# A nanobody against KorC, round by round

The target is KorC from Enterobacterales: MSKAKEQLARESAIAEGLNPNTLLPFSSGWERPAGEDMRIILRMAGFTGSMAANYAGVEARQIRRWVAGEPPATYAGWCLLVVAAGLGYIPQ

The starting nanobody, numbered sequentially along its chain: QLQLVESGGGLVQAGGSLRLSCTASGSTPFMGWFRQGPGKEREFVAVIVTATGSTYYVDSVKGRFTISRDNAKNTLYLQMNSLKSEDTAVYYCAAVKAGDPGNLYWGKGTRVTVSS

The predicted pose of the binder on its target:
């Protein structure tokens, strides 16, 4: 069941230290991912920086800036990476 | 193809304990337990990340259940203590296979019945 797979992936990410509030809808308390949240999601997606950049439609240096938190990832960019990591769409 | 074989279910009185096992035939970056109670949807119970041993539990089992893994035996365990009638369910082992992240693999399930 694809929903069960996404749940197992979300719980695994949280077990690794992902802030669960980064998985909330934007209007329902979404917290911007910190660098560690970014590293967890990129690792789960199997992405290098260049792969993440291609996937999210940004420059590779933008991925490095998001990981550094300067600035933190946009909500839309984050949601794309969450999908790539197998965690599914953030619900509305 | 990944095979998951569960064992350890049975009938137990409330307050009792059981240990479930699940042996995987291949590499699994994370594994977990789900359960399906009578008339309910299959629900998440616990997960362990193979590489780090990091764990997470649904709130209703925290402090009572412990998930663990023996990496040499490729075997997942769920130690269930202080069992309640609401824990009655078929328990399923679930895993993602290394190199096949799009698919979730399931065991056949093992029945746990907690009598009050």
């Amino acid at each position: 069941m694809s929903k069960a797979k996404e749940q197992l992936a979300r719980e695994s990410a949280i077990a690794e230290g992902l802030n669960p509030n980064t998985l909330l809808p934007f209007s329902s308390g979404w917290e911007r991912p910190a660098g560690e949240d970014m590293r967890i999601i990129l690792r789960m997606a199997g992405f290098t920086g260049s792969m993440a950049a291609n996937y999210a439609g940004v420059e590779a240096r933008q991925i490095r800036r998001w990981v550094a938190g300067e600035p933190p990832a946009t909500y839309a960019g984050w949601c794309l990476l969450v999908v790539a990591a197998g965690l599914g769409y953030i619900p509305q | 193809q990944l095979q998951l074989v569960e064992s350890g279910g049975g009938l137990v009185q409330a307050g009792g304990s059981l240990r479930l096992s699940c042996t995987a035939s291949g590499s699994t970056p994370f594994m977990g337990w789900f359960r399906q109670g009578p008339g309910k949807e299959r629900e998440f119970v616990a997960v362990i990340v193979t590489a780090t041993g990091s764990t997470y539990y649904v709130d209703s089992v925290k402090g009572r259940f412990t998930i663990s893994r023996d990496n040499a035996k490729n075997t997942l365990y769920l130690q269930m203590n202080s069992l309640k009638s609401e824990d009655t369910a078929v328990y399923y082992c679930a895993a993602v296979k290394a190199g096949d992240p799009g698919n979730l693999y399931w065991g056949k399930g093992t029945r746990v019945t907690v009598s009050s």

All structures and effects described here are computed predictions, and real binding may differ.

## The CDR1 and CDR2 face

Round 1 makes the swap V49Y in the binder's CDR2, the second of its three complementarity-determining regions, and predicted affinity decreases. Tyrosine puts a large aromatic ring where valine has a compact, branched side chain. Neither the starting nanobody nor this variant is placed reliably on KorC, so contacts cannot explain the result. The starting design remains the parent sequence, the one on which the next swap is made.

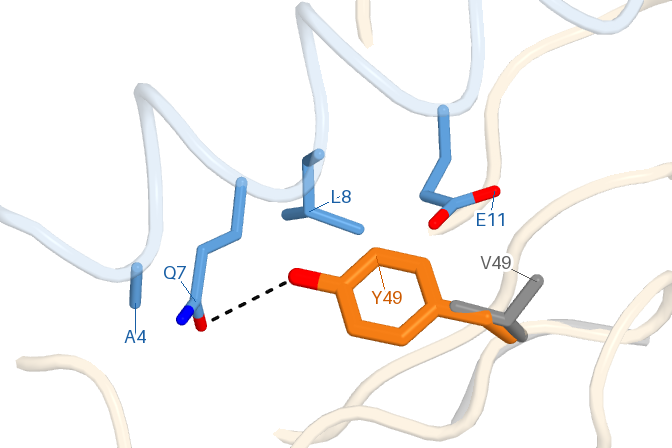
Close-up of V49Y with the old binder laid onto the new pose, showing the old side chain in gray, the new one in orange, and target Ala4, Gln7, Leu8 and Glu11 in blue. Dashes in these pictures mark polar contacts in a single prediction; some don't hold up in repeat predictions, and the text doesn't count them.

Round 2 tries G32M, on the binder strand that follows CDR1. Predicted affinity decreases, and Gly32 stays. Methionine needs room that glycine, with no side chain, does not, so crowding is a possible cause. With the binding geometry uncertain both before and after, that is only a guess.

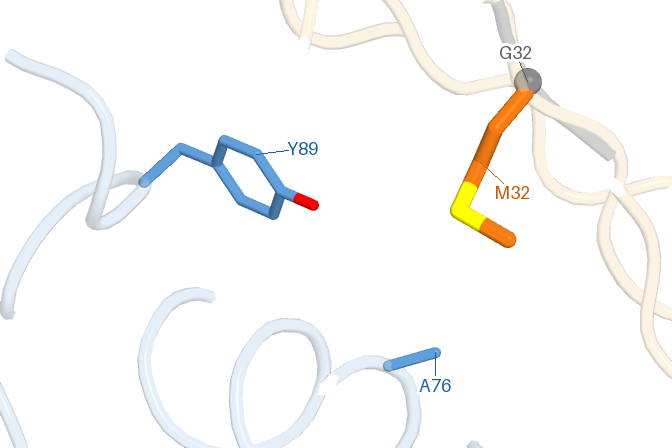
G32M with target Ala76 and Tyr89, the old binder laid onto the new pose.

In round 3, F30Y in CDR1 is paired with V49R in CDR2, and the pair decreases predicted affinity. One swap adds a hydroxyl to an aromatic ring, while the other replaces a small hydrophobic side chain with a long, positively charged one. There are no dependable contacts to compare, and this round cannot separate the two effects. Neither swap is kept.

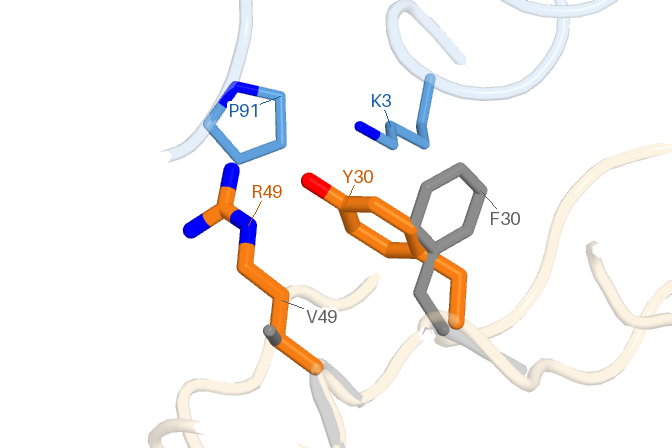
F30Y and V49R with target Lys3 and Pro91, the old binder laid onto the new pose.

## The CDR3 loop

Round 4 introduces L104P near the end of the binder's CDR3, with a decrease in predicted affinity. Proline restricts the backbone, lacks an amide hydrogen and has less hydrophobic reach than leucine. Any of these could matter, but the complex is too uncertain with either residue to say which. The parent sequence retains Leu104.

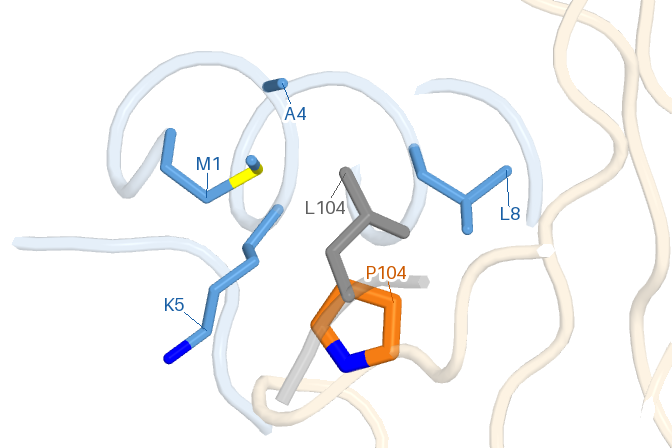
L104P shown with target Met1, Ala4, Lys5 and Leu8.

Round 5 makes G102D in the same loop, and predicted affinity increases. With Gly102 the binder has no well-defined placement; with Asp102 it has one, in which the new side chain just grazes target Lys5. Aspartate's negative charge may complement that lysine, and replacing a flexible glycine may also steady the loop. So light a contact does not settle the cause. G102D joins the parent sequence.

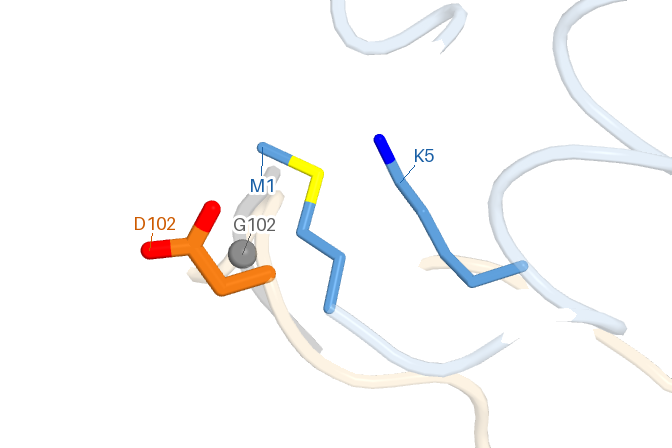
G102D shown with target Met1 and Lys5.

## CDR2 and its flanking strands

Round 6 combines V49K with Y56I, on the strand leaving CDR2. Predicted affinity decreases sharply. In the parent sequence, binder Val49 rests against target Ser12 and Glu16, and binder Tyr56 lies on target Glu11, Ile14 and Ala15, along KorC's N-terminal helix. After the swaps, the nanobody can no longer be placed with confidence. A lysine near Glu16 might look like a ready salt bridge, but nearby opposite charges do not guarantee a fit. Either swap could be responsible, and both are dropped.

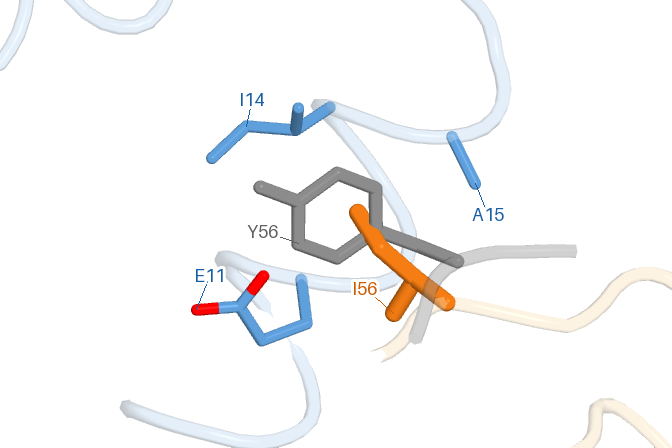
Y56I shown with target Glu11, Ile14 and Ala15.

Round 7 combines P29L in CDR1 with Y56G. Predicted affinity increases sharply. Binder position 29 makes no consistent contact with KorC as either proline or leucine. At position 56, the tyrosine's packing against target Glu11, Ile14 and Ala15 gives way to a glycine that only brushes Ala15, so added contact at these positions does not explain the gain. Removing the ring may let the helix settle more comfortably, or removing the proline may relax CDR1. Neither swap is tested alone, and both are carried forward.

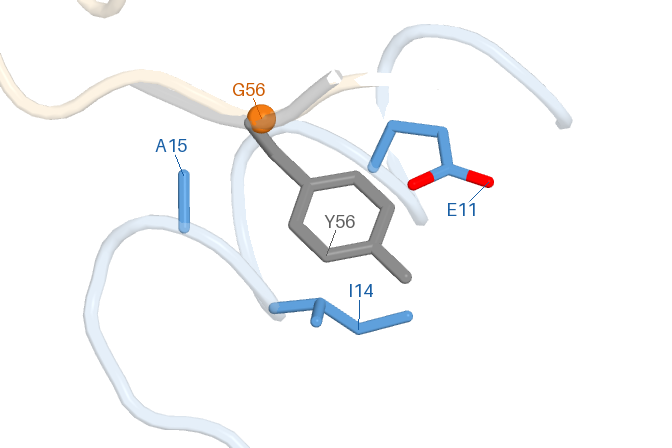
Y56G shown with target Glu11, Ile14 and Ala15.

With V49H in round 8, predicted affinity decreases. Binder Val49 touches both Ser12 and Glu16 of the target, whereas His49 keeps only Glu16. Binder Ser54 gains packing against Glu16, but evidently this does not compensate. The broader, more polar imidazole ring probably fits less well than valine against this turn of the helix. Val49 stays.

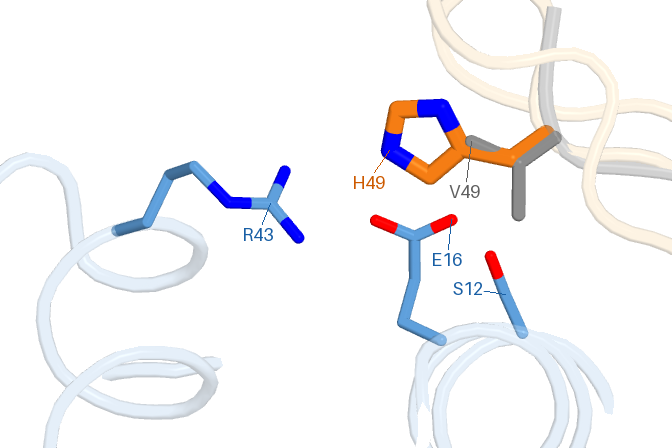
V49H shown with target Ser12, Glu16 and Arg43.

Round 9 tests V47L, on the strand entering CDR2, and brings a large decrease in predicted affinity. Valine and leucine both pack against target Leu8, Glu11 and Ser12, so the list of partners does not account for the loss. Shape is a plausible cause: leucine is longer and branches farther from the backbone, and it may hold the helix slightly out of position. A chemically conservative swap can still be costly in the middle of an interface. The parent sequence keeps Val47.

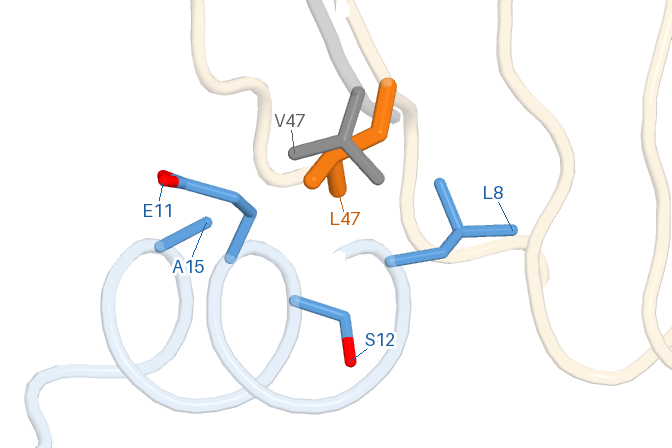
V47L shown with target Leu8, Glu11, Ser12 and Ala15.

## The three loops around the KorC helix

Round 10 takes F30Y by itself, and predicted affinity is essentially unchanged. Binder Phe30 lies against target Leu8, Ala9 and Ser12. Tyr30 preserves those contacts and also reaches target Met44, on another helix. The ring that the two residues share seems to do the useful work, with the hydroxyl tolerated but unrewarded. Phe30 is retained.

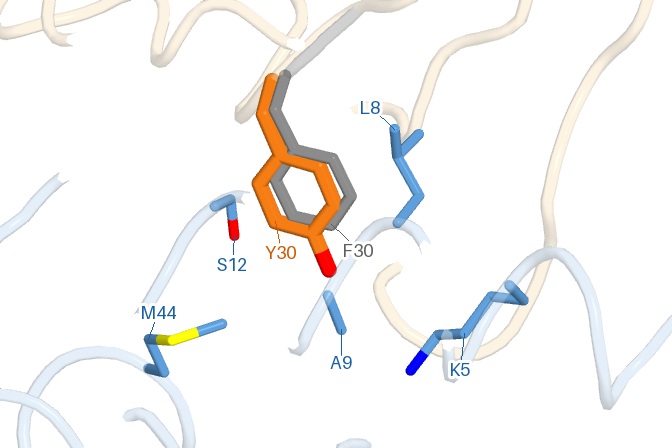
F30Y shown with target Lys5, Leu8, Ala9, Ser12 and Met44.

In round 11, the CDR3 swap K97S increases predicted affinity. Neither Lys97 nor Ser97 holds a persistent contact with KorC, so the effect appears indirect. Removing a positive charge could ease the loop's approach to target Lys5, which would agree with the gain from Asp102, though a change in loop shape is also possible. K97S enters the parent sequence.

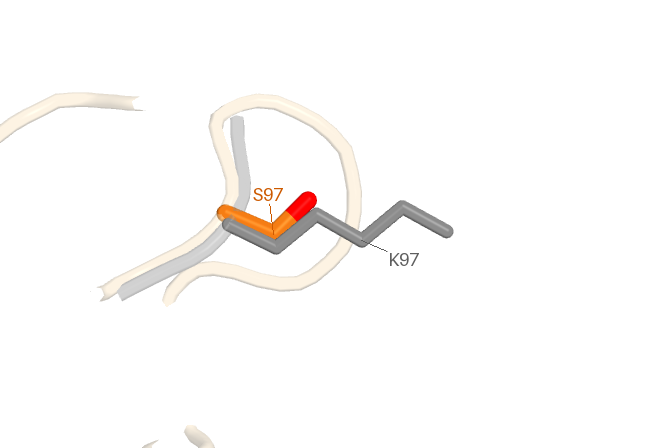
Close-up of K97S, with no target residue near enough to be drawn.

Round 12 makes T55Y at the end of CDR2, leaving predicted affinity about where it was. Threonine and tyrosine alike only skim target Ala15. The much larger ring finds no new partner, which suggests that this side chain points mostly away from the helix. The binder keeps Thr55.

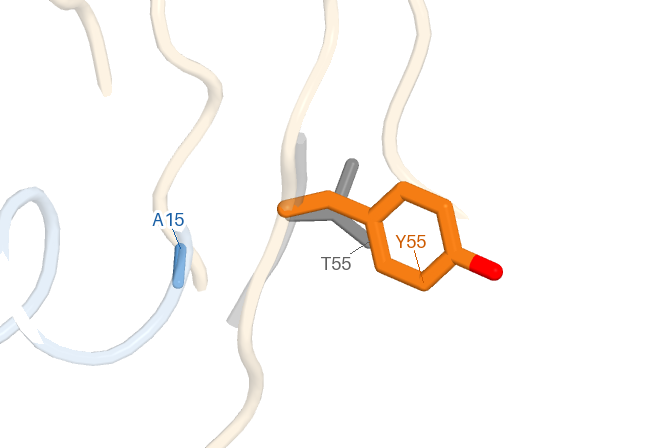
T55Y shown with target Ala15.

Round 13 applies F30Y and V49R together to the current parent sequence, and predicted affinity decreases steeply. Binder Tyr30 keeps target Leu8 and Ser12 and gains Met44, but loses Ala9. Binder Arg49 keeps target Glu16 and loses Ser12. Elsewhere, binder Ser54 gains packing against Glu16, while binder Val96 comes away from target Lys5.

Because F30Y alone makes little difference in round 10, on a nearly identical parent sequence, arginine is the likelier cause. Like histidine, it gives up Ser12, and the changes farther away suggest that its bulk shifts the helix across the binder. Both swaps are discarded.

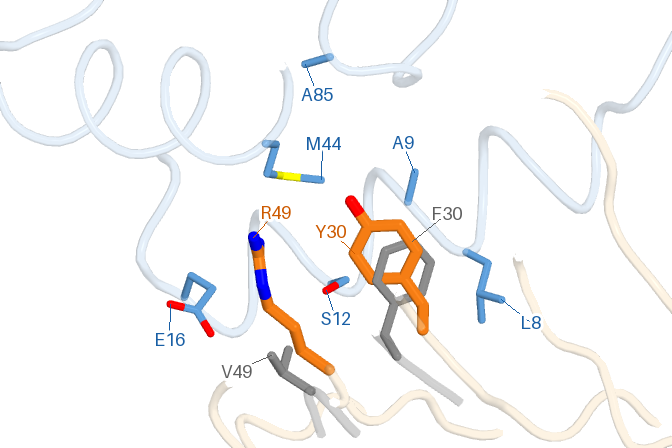
F30Y and V49R shown with target Leu8, Ala9, Ser12, Glu16, Met44 and Ala85.

The swap in round 14 is G32L, and the result is a large decrease in predicted affinity. Binder Gly32 makes only glancing contact with target Leu8, yet with Leu32 the complex no longer has a reliable arrangement. The glycine probably leaves a hollow for the target's leucine, which a bulky binder side chain would fill. That reading also fits the loss with methionine in round 2. Gly32 remains.

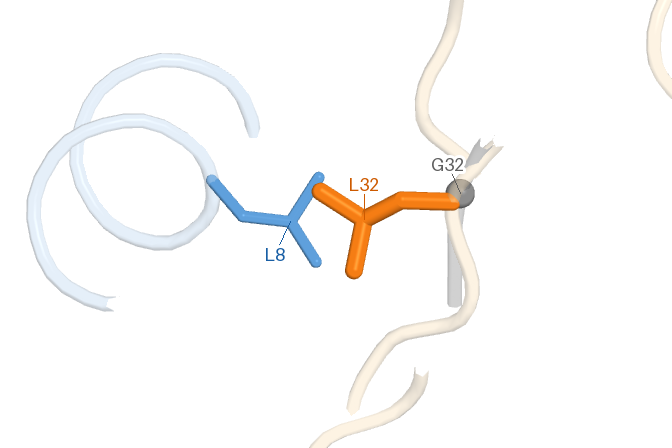
G32L with target Leu8, the variant laid onto the earlier design's pose.

Round 15 tries S54A in CDR2, and predicted affinity holds roughly steady. Binder Ser54 sits against target Ala15 and donates a hydrogen bond to target Glu16. Ala54 loses that bond but packs against both residues. An exposed hydrogen bond competes with water and often contributes little overall, so modest packing may be enough to replace it. The parent sequence keeps Ser54.

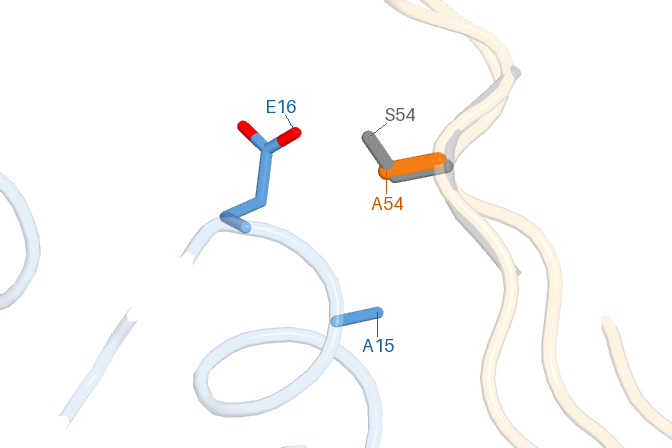
S54A shown with target Ala15 and Glu16.

In round 16, V96Y near the start of CDR3 decreases predicted affinity greatly. Both Val96 and Tyr96 pack against target Lys5, so the contacts offer no clear explanation. The aromatic ring may be too large for the space between the loop and the helix, or it may disturb the loop's own fold. Val96 is kept.

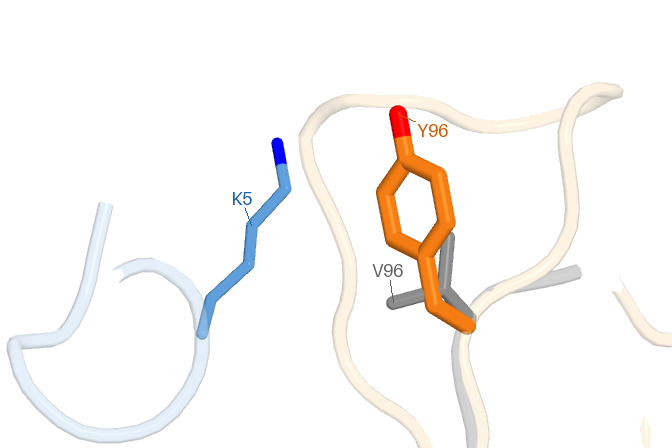
V96Y shown with target Lys5.

## The whole interface

The best design overall is the parent sequence from round 11, carrying P29L, Y56G, K97S and G102D. Its predicted affinity is far higher than that of the starting nanobody, and its interface is modelled with confidence.

Its sequence is: QLQLVESGGGLVQAGGSLRLSCTASGSTLFMGWFRQGPGKEREFVAVIVTATGSTGYVDSVKGRFTISRDNAKNTLYLQMNSLKSEDTAVYYCAAVSAGDPDNLYWGKGTRVTVSS

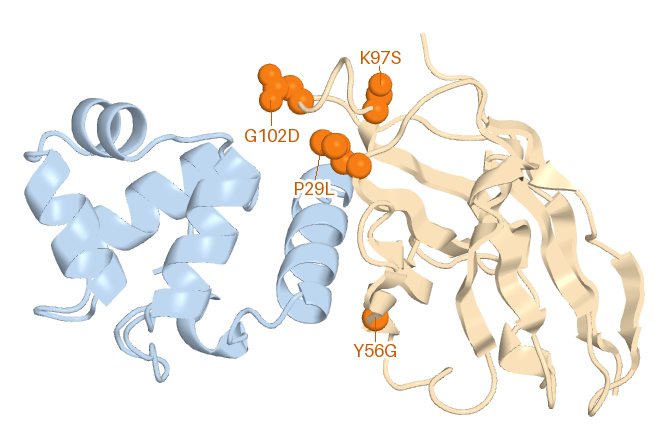
The final complex, with KorC in pale blue, the binder in pale orange, and the side chains that differ from the start as orange spheres.

The predictions favor a largely hydrophobic binder surface that cradles KorC's N-terminal helix from Ala4 to Glu16. In the middle, aromatic rings gather around target Leu8: binder Phe30 also meets target Ala9 and Ser12, binder Phe34 meets target Ala4, and binder Phe44 meets target Gln7 and Glu11. Compact valines at binder positions 47 and 49 share target Ser12. At the helix's far end, the small hydroxyl-bearing binder residues Thr52 and Ser54 hydrogen-bond to target Glu16.

At the start of the helix, binder Leu104 and Trp106 cover target Ala4. Target Lys5 lies against binder Val96 and Leu104 and forms a hydrogen bond with the backbone of binder Pro101. The roles of Phe34, Phe44, Thr52, Pro101 and Trp106 rest on the modelled structure alone, since no round changes them.

For higher predicted affinity, the favored binder keeps valine at 47, 49 and 96, glycine at 32 and leucine at 104. It has a more negative CDR3, with Ser97 and Asp102, and it carries Leu29 and Gly56 as a pair. Tyrosine at 30 or 55 and alanine at 54 are tolerated without clear benefit. The predictions argue against proline at 104 and, most consistently, against extra bulk at 32, 47, 49 and 96, where small side chains appear to leave the helix the room it needs.